# Nanobody substitutions at a loop of the IS66 transposase

A phenylalanine on a loop of the bacterial IS66 transposase marks the site this nanobody is designed to cover. Around it lie a tryptophan on a strand and a helix bearing a glutamate.

Target sequence: MRHRYLRPSWDLPEIYLYRQPVDFRKQANGLALIVEQELGHSPFSGALYAFTNRQRNKIKCLMWEDNGFVLYYKSLAEEKFKWPGPSDELMPLNGEQINWLLDGYDITLLQGHKTLHYESVG

Starting nanobody: EVQLVESGGGLVQPGGSLTLSCAASGFTFDINAMAWYRQAPGKKRELVAGVHYGGGTLYMDSVKGRFTISRDNAKNSVYLQMNSLRAEDTAVYYCAAKDDRSRSPYFDYWGQGTLVTVSS

This is the structural model for those sequences.
């Protein structure tokens, strides 16, 4: 398996997937406002928030880290992300699931199997 | 007991200015973020501006360039300078604070609100 240098950490404690498409002309501040407006979350919470565009060929992950917003942006060359279907319901993920999504897996099919819950080993 | 106390609301004419203040007391911990929200009659409460402990800020689009949020970490206080006020800025303004230790993604504490009325 290939080593991946630009990926969200597998042990990120809080990750949320936004299930509606968003306008990717929005940058970090615009996405942060969506976090507050749609989820009621503080944009400074430190959680990672994943968004996709209407075409499902792009992903943006937003996170506040110490002194600024980090925006992880990936554009697929020819394929589409297998984004969970639209819903008003917030979808929490773990670090394994966000990395599977980035690899092109359908993480909703993986939810038919028991999802592993990781705790930090202290 | 943790308390957030807003002040500075009032009646102001369109184009005028107003400064809101919020003082946090009773904290035994650092405050991760402070924010101003507002709620106009018949509308849901909305974020106006937020500021992180480290100084990073966020503004809603309709107030950017007119409003300035600032905080004084030593006093656990947040301020909202509101310039070029418009009728649509009329609302009850609420101060909110997020506990640095909180694992919840939500703001943890809320003030009682201060009324700002922009009227000719």
């Amino acid at each position: 398996m290939r080593h991946r240098y630009l990926r969200p950490s597998w042990d990120l404690p809080e990750i949320y997937l936004y299930r509606q498409p968003v306008d990717f002309r929005k940058q970090a501040n615009g996405l942060a406002l969506i976090v507050e407006q749609e989820l009621g979350h503080s944009p400074f919470s430190g959680a990672l928030y994943a968004f996709t565009n209407r075409q499902r060929n792009k992903i943006k992950c937003l996170m506040w880290e110490d002194n600024g917003f980090v925006l992880y942006y990936k554009s697929l060359a020819e394929e589409k992300f297998k984004w969970p279907g639209p819903s008003d319901e917030l979808m929490p993920l773990n670090g394994e699931q966000i990395n599977w999504l980035l690899d092109g897996y359908d993480i909703t099919l993986l939810q038919g199997h028991k999802t592993l819950h990781y705790e930090s080993v202290g | 007991e943790v308390q957030l106390v807003e002040s500075g609301g009032g009646l102001v004419q369109p184009g005028g200015s107003l400064t809101l203040s919020c003082a946090a007391s009773g904290f035994t911990f650092d405050i991760n973020a402070m924010a101003w929200y507002r709620q106009a009659p018949g509308k849901k409460r909305e974020l106006v501006a937020g500021v992180h402990y480290g100084g990073g800020t966020l503004y809603m689009d309709s107030v950017k360039g007119r409003f300035t949020i600032s905080r004084d970490n030593a006093k656990n206080s947040v301020y909202l300078q509101m310039n070029s006020l418009r009728a649509e800025d009329t609302a009850v303004y609420y101060c909110a604070a997020k506990d640095d230790r909180s694992r919840s993604p939500y703001f943890d504490y809320w003030g009682q609100g201060t009324l700002v009325t922009v009227s000719s």

All structures and binding effects described here are computed, and none is measured.

At the start, the binder's Ala33 and His52 rest against target Phe44, while its Tyr37, Leu47 and Leu58 meet the helix. Its third binding loop, CDR3, follows the target loop from Gly40 to Ser45. Substitutions are always in the binder, and each round starts from, and is compared with, the best design so far.

## His52→Phe, Gly56→Ser, Pro105→Leu

What happens with Phe52 and Ser56 in CDR2 and Leu105 in CDR3? The variant underperforms badly in silico, with no reliable pose. Phenylalanine cannot supply His52's hydrogen bond to target Trp64, though any of the three substitutions could be responsible.

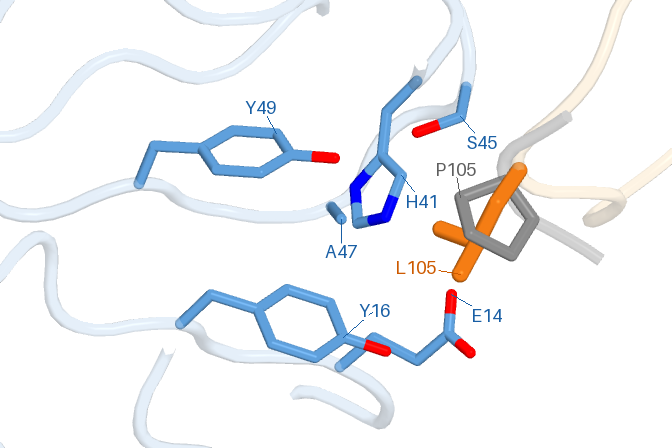
Pro105→Leu is shown with the old side chain gray, the new one orange, and target residues including Tyr16 and His41 blue. In every panel, a dashed line is a polar contact in that particular model; the text counts only contacts that most of the models share.

## Gly56→Lys, Thr57→Ile, Leu58→Asp

How does CDR2 fare with Lys56, Ile57 and Asp58? The predicted effect is strongly negative, and the binder's placement becomes uncertain. Leu58 normally lies against target Asn29, Ala32, Leu33 and Pro43, a largely nonpolar patch that probably suits a charged aspartate poorly.

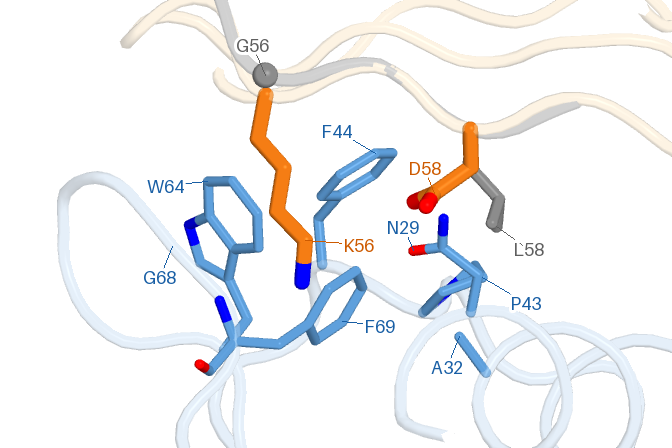
Leu58→Asp and Gly56→Lys are overlaid on the earlier pose, near target Asn29, Pro43 and Trp64.

## His52→Ser, Pro105→Leu, Phe107→Tyr

What if Ser52 in CDR2 accompanies Leu105 and Tyr107 in CDR3? This is expected to be a much weaker binder. The original residues touch target Trp64, His41 and Ser42 respectively, but without a dependable pose the cause stays open.

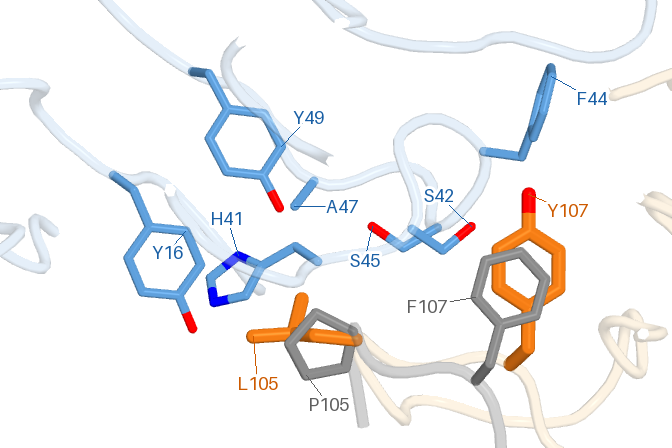
Pro105→Leu and Phe107→Tyr appear beside target His41, Ser42 and Phe44.

## Gly54→Phe, Asp100→Ser, Arg103→Ser

What comes of Phe54 in CDR2 with serines at CDR3 positions 100 and 103? The variant outperforms the start in silico, and all three substitutions carry forward. Where glycine has no steady contact, Phe54 lies against target Asp66 and Asn67. Position 100 stays free of the target, and 103 still only grazes target Glu14. The ring's added contact may explain the gain, but the serines could contribute.

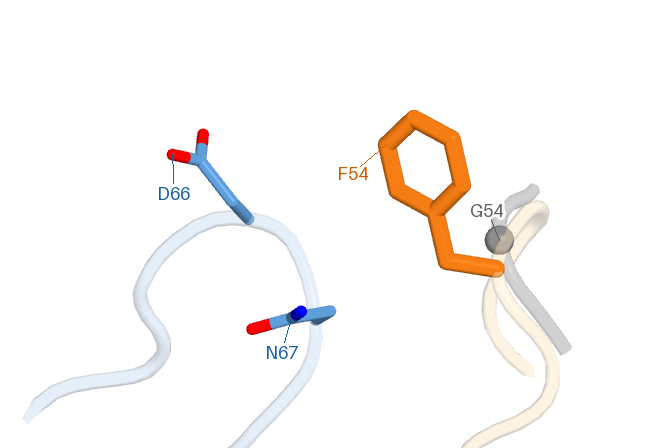
Gly54→Phe is drawn with target Asp66 and Asn67.

## Ala33→Met

How does methionine do at CDR1 position 33? The predicted effect is sharply negative, with no trustworthy pose. Alanine's methyl group sits directly against target Phe44, so a longer side chain probably lacks room.

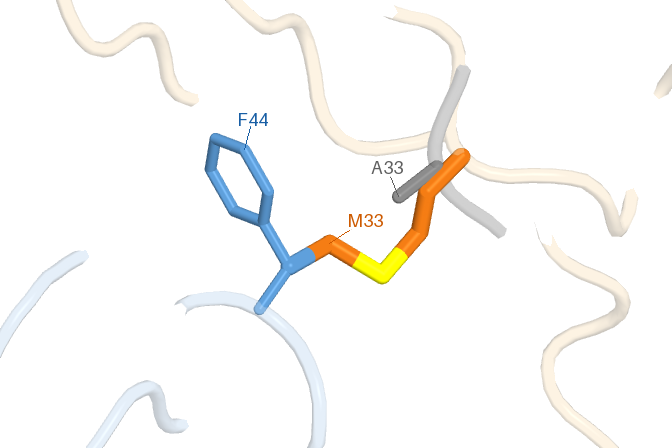
Ala33→Met is shown beside target Phe44.

## Phe54→Tyr

What does tyrosine's hydroxyl do at CDR2 position 54? The design underperforms by a wide margin in silico. Both rings rest on target Asp66 and Asn67, so the contacts do not explain the drop.

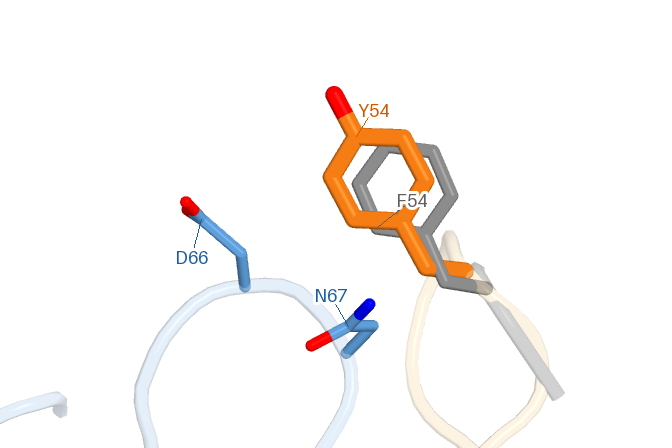
Phe54→Tyr appears with target Asp66 and Asn67.

## Tyr59→Phe, Ser104→Gly, Pro105→Asn

What follows from Phe59 in CDR2 with Gly104 and Asn105 in CDR3? A far weaker binder is expected, and its pose is unresolved. Pro105 touches target His41 and shares a backbone hydrogen bond with target Ser42. Adding glycine while removing proline may leave this stretch too flexible.

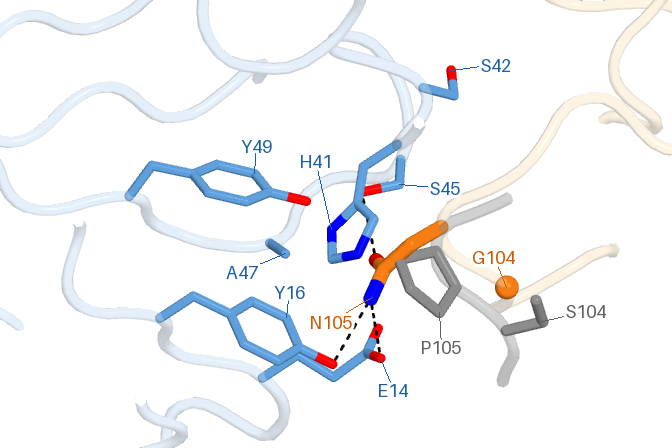
Pro105→Asn and Ser104→Gly are shown near target Tyr16, His41 and Ser42.

## Gly50→Trp, Phe54→Leu, Pro105→Ser

How do Trp50 and Leu54 in CDR2 combine with Ser105 in CDR3? They underperform heavily in silico and yield no convincing pose. Gly50 just brushes target Phe44, so tryptophan might crowd that ring, although its effect is not isolated.

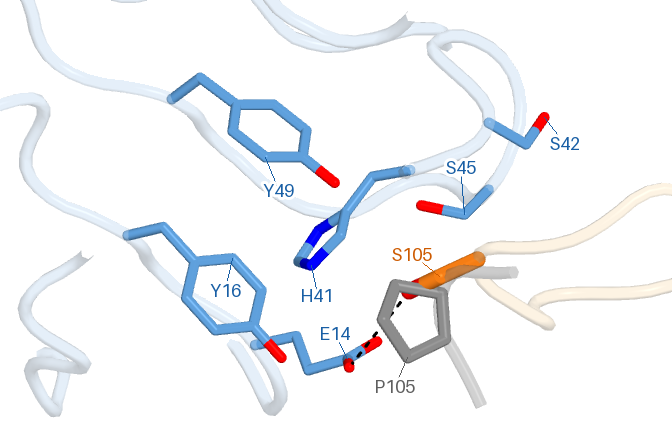
Pro105→Ser is drawn with target Tyr16, His41 and Ser42.

## Phe107→Gln

What does glutamine do at CDR3 position 107? Its predicted effect is strongly negative, leaving the pose in doubt. Phe107 rests on target Ser42, and a flexible polar chain probably cannot replace its broad, flat surface.

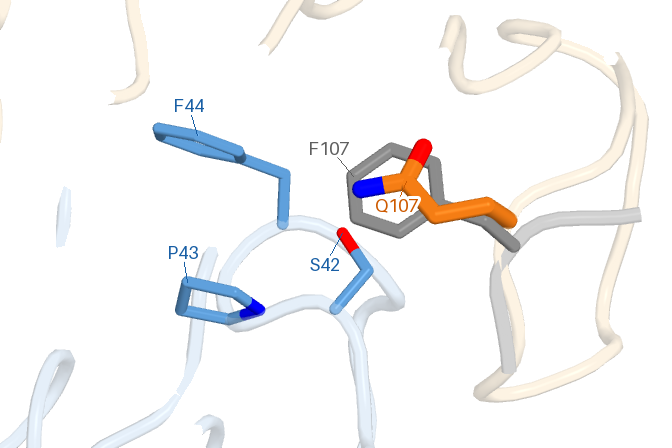
Phe107→Gln appears beside target Ser42, Pro43 and Phe44.

## His52→Ser, Phe54→Gly, Phe107→Tyr

What if CDR2 takes Ser52 and Gly54 while CDR3 takes Tyr107? The result is expected to be a much weaker binder. Ser52 still touches target Phe44 and Trp64, but lacks the hydrogen bonds that histidine makes to Trp64 and the Asp66 backbone in the best design so far. Gly54 gives up target Asp66 and Asn67. Tyr107 adds a hydrogen bond to target Ser42, apparently without making up the difference.

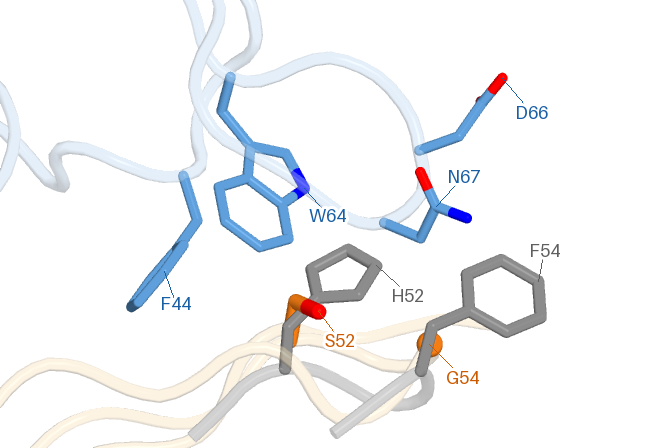
His52→Ser and Phe54→Gly are shown with target Phe44, Trp64, Asp66 and Asn67.

## Gly50→Met, Ser104→Asn, Pro105→Trp

Where do Met50 in CDR2 and Asn104 and Trp105 in CDR3 lead? The variant greatly underperforms in silico and cannot be placed reliably. New bulk near target Phe44 and His41 may obstruct the fit against the loop.

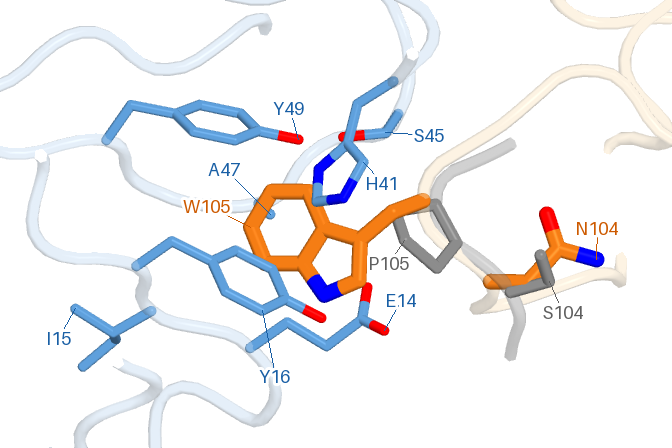
Pro105→Trp and Ser104→Asn are overlaid on the earlier pose, near target Tyr16 and His41.

## Val51→Ala, Phe54→Tyr, Leu58→Arg

How does CDR2 respond to Ala51, Tyr54 and Arg58? The predicted effect is very negative, and no clear pose emerges. Tyr54 is already unfavorable alone, and arginine may compound that by bringing charge to target Ala32 and Leu33.

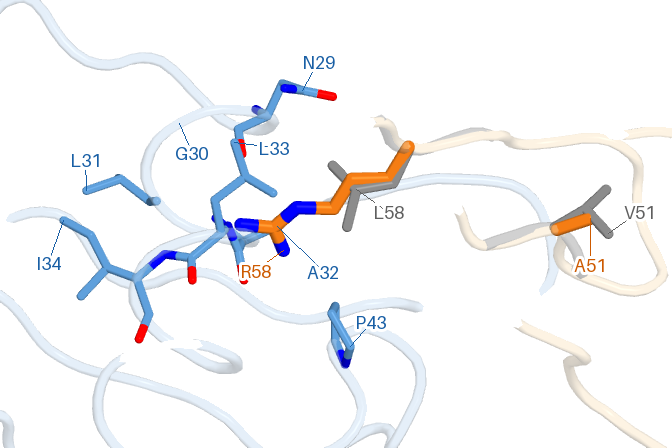
Leu58→Arg and Val51→Ala are overlaid on the earlier pose, beside target Asn29, Ala32 and Leu33.

## Phe54→Gly, Gly56→Tyr, Pro105→Val

What happens with Gly54 and Tyr56 in CDR2 and Val105 in CDR3? This is expected to be a stronger binder, and it becomes the best design so far.

Gly56 only skims target Phe44 and Trp64, whereas Tyr56 nestles against both, reaches Phe69 and hydrogen-bonds to Asn29. A ring with a polar tip plausibly suits this aromatic patch and its polar edge. Val105 keeps proline's contact with target His41 and the backbone bond to Ser42, and adds Tyr16 and Ser45. Together these gains appear to outweigh losing Phe54's contacts and His52's bond to target Asp66.

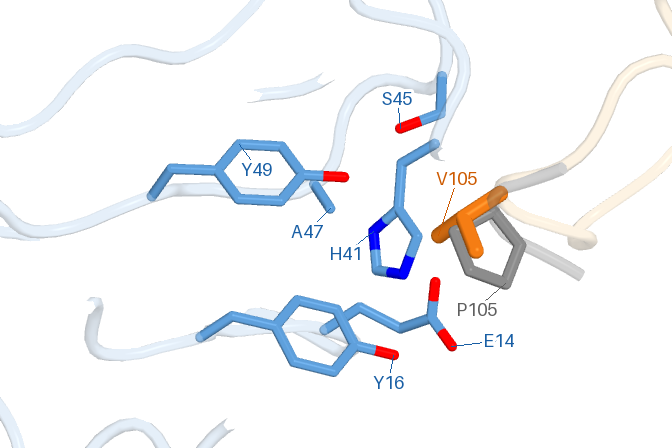
Pro105→Val is drawn with target Tyr16, His41 and Ser45.

## Val105→Ile

What does isoleucine's extra carbon do at CDR3 position 105? The variant underperforms severely in silico. It touches the same target residues and keeps the backbone bond, so the contacts offer no explanation. A tight limit on size is one possibility.

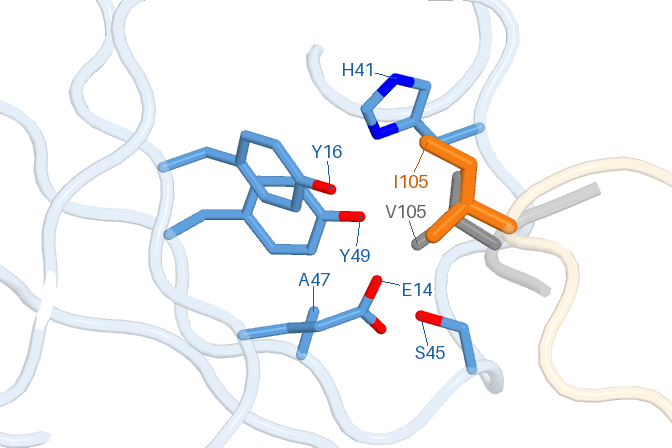
Val105→Ile appears near target Tyr16, His41 and Ser45.

## Phe107→His

How does histidine compare at CDR3 position 107? The predicted effect is negative. His107 trades packing against target Ser42 for a hydrogen bond to target Glu36. Elsewhere, binder Lys98 gains contact with Ser42, and binder Leu58 loses target Pro43. As with glutamine, polarity seems a poor exchange for the phenyl ring.

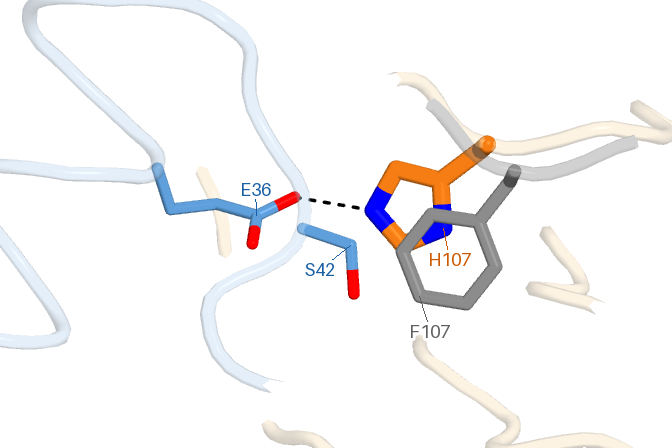
Phe107→His is shown with target Glu36 and Ser42.

## Ile31→Ser

What does serine do at CDR1 position 31? It outperforms isoleucine in silico and is kept. Neither residue steadily touches the target, although binder Lys98 now reaches target Ser42. The benefit may be indirect, perhaps through a shift in the neighboring loops.

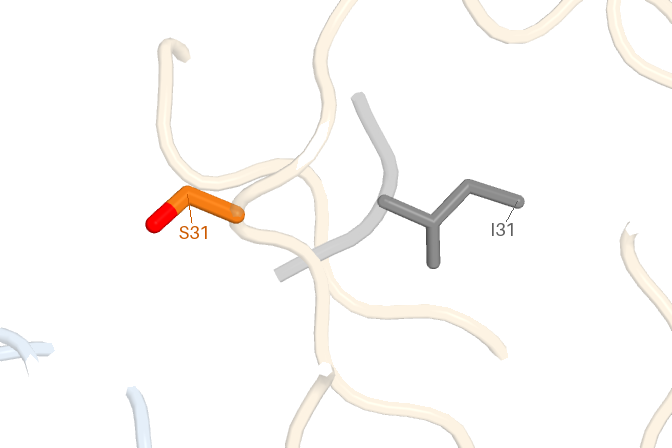
Ile31→Ser is shown with the old binder laid onto the new pose and no target residue close enough to draw.

## Ala33→Val, Lys98→Asn, Tyr106→Gln

What results from Val33 in CDR1 with Asn98 and Gln106 in CDR3? A far weaker binder is expected, with no settled pose. All three original residues meet the target loop: Ala33 at Phe44, Lys98 at Ser42 and Ser45, and Tyr106 at Gly40 and His41. Changing them together probably spoils that fit.

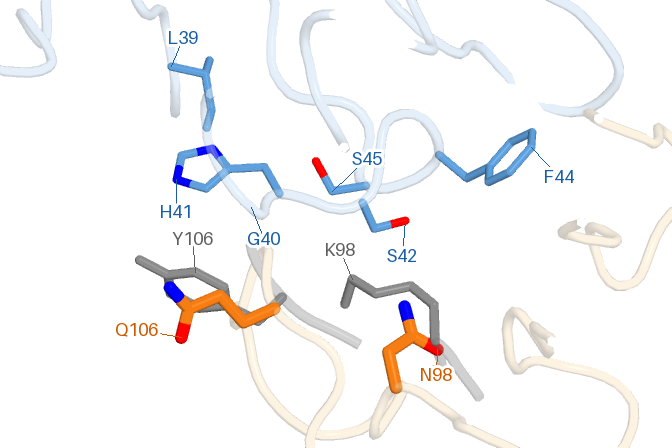
Tyr106→Gln and Lys98→Asn appear beside target Gly40, His41, Ser42 and Ser45.

## His52→Leu, Leu58→Asn, Val105→Gln

How do Leu52 and Asn58 in CDR2 fare with Gln105 in CDR3? The predicted effect is strongly negative, and the pose is unreliable. Leucine cannot reproduce histidine's hydrogen bond to target Trp64, and the other substitutions turn nonpolar contact residues polar. Any of these could matter.

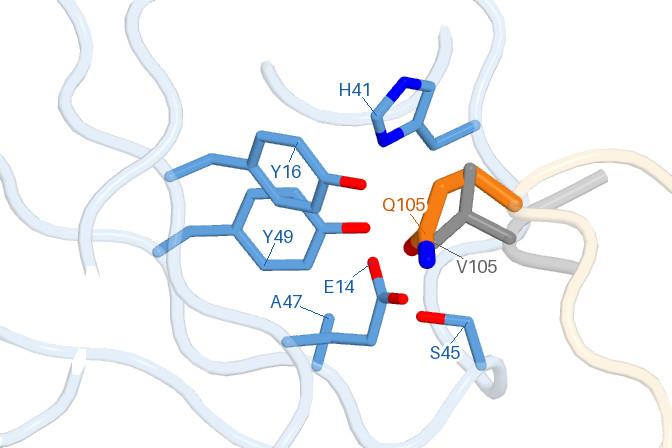
Val105→Gln is overlaid on the earlier pose, near target Tyr16, His41 and Ser45.

## What this target wants from a binder

The best design overall carries Ile31→Ser, Gly56→Tyr, Asp100→Ser, Arg103→Ser and Pro105→Val. It is expected to be a much stronger binder than the start, and its interface is confidently predicted.

Final nanobody: EVQLVESGGGLVQPGGSLTLSCAASGFTFDSNAMAWYRQAPGKKRELVAGVHYGGYTLYMDSVKGRFTISRDNAKNSVYLQMNSLRAEDTAVYYCAAKDSRSSSVYFDYWGQGTLVTVSS

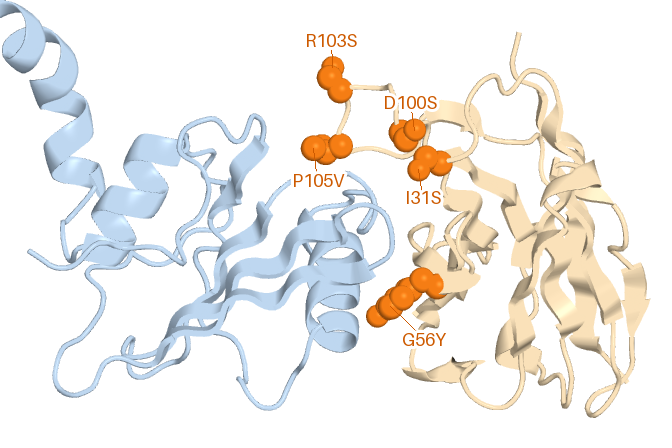
The final complex shows the target in pale blue and the binder in pale orange, with side chains that differ from the start as orange spheres.

Around target Phe44 and Trp64, the predictions favor a small alanine at binder position 33 and a hydrogen-bonding histidine at 52. They also favor tyrosine at 56, which in the final model lies against target Asn29, Trp64 and Phe69. Nonpolar Leu58 covers the target helix, while framework Tyr37 and Leu47, never varied, meet target Glu36.

Along the target loop, the favored design uses compact Val105, with its backbone bond to target Ser42, and the nonpolar ring of Phe107, supported by Lys98 and Tyr106. Off the interface, serine is preferred to isoleucine at 31.

Single substitutions argue against methionine at 33, tyrosine at 54, isoleucine at 105, and glutamine or histidine at 107. Replacing His52, enlarging Gly50 and making position 58 polar or charged also look unfavorable, though that evidence comes only from rounds with several substitutions.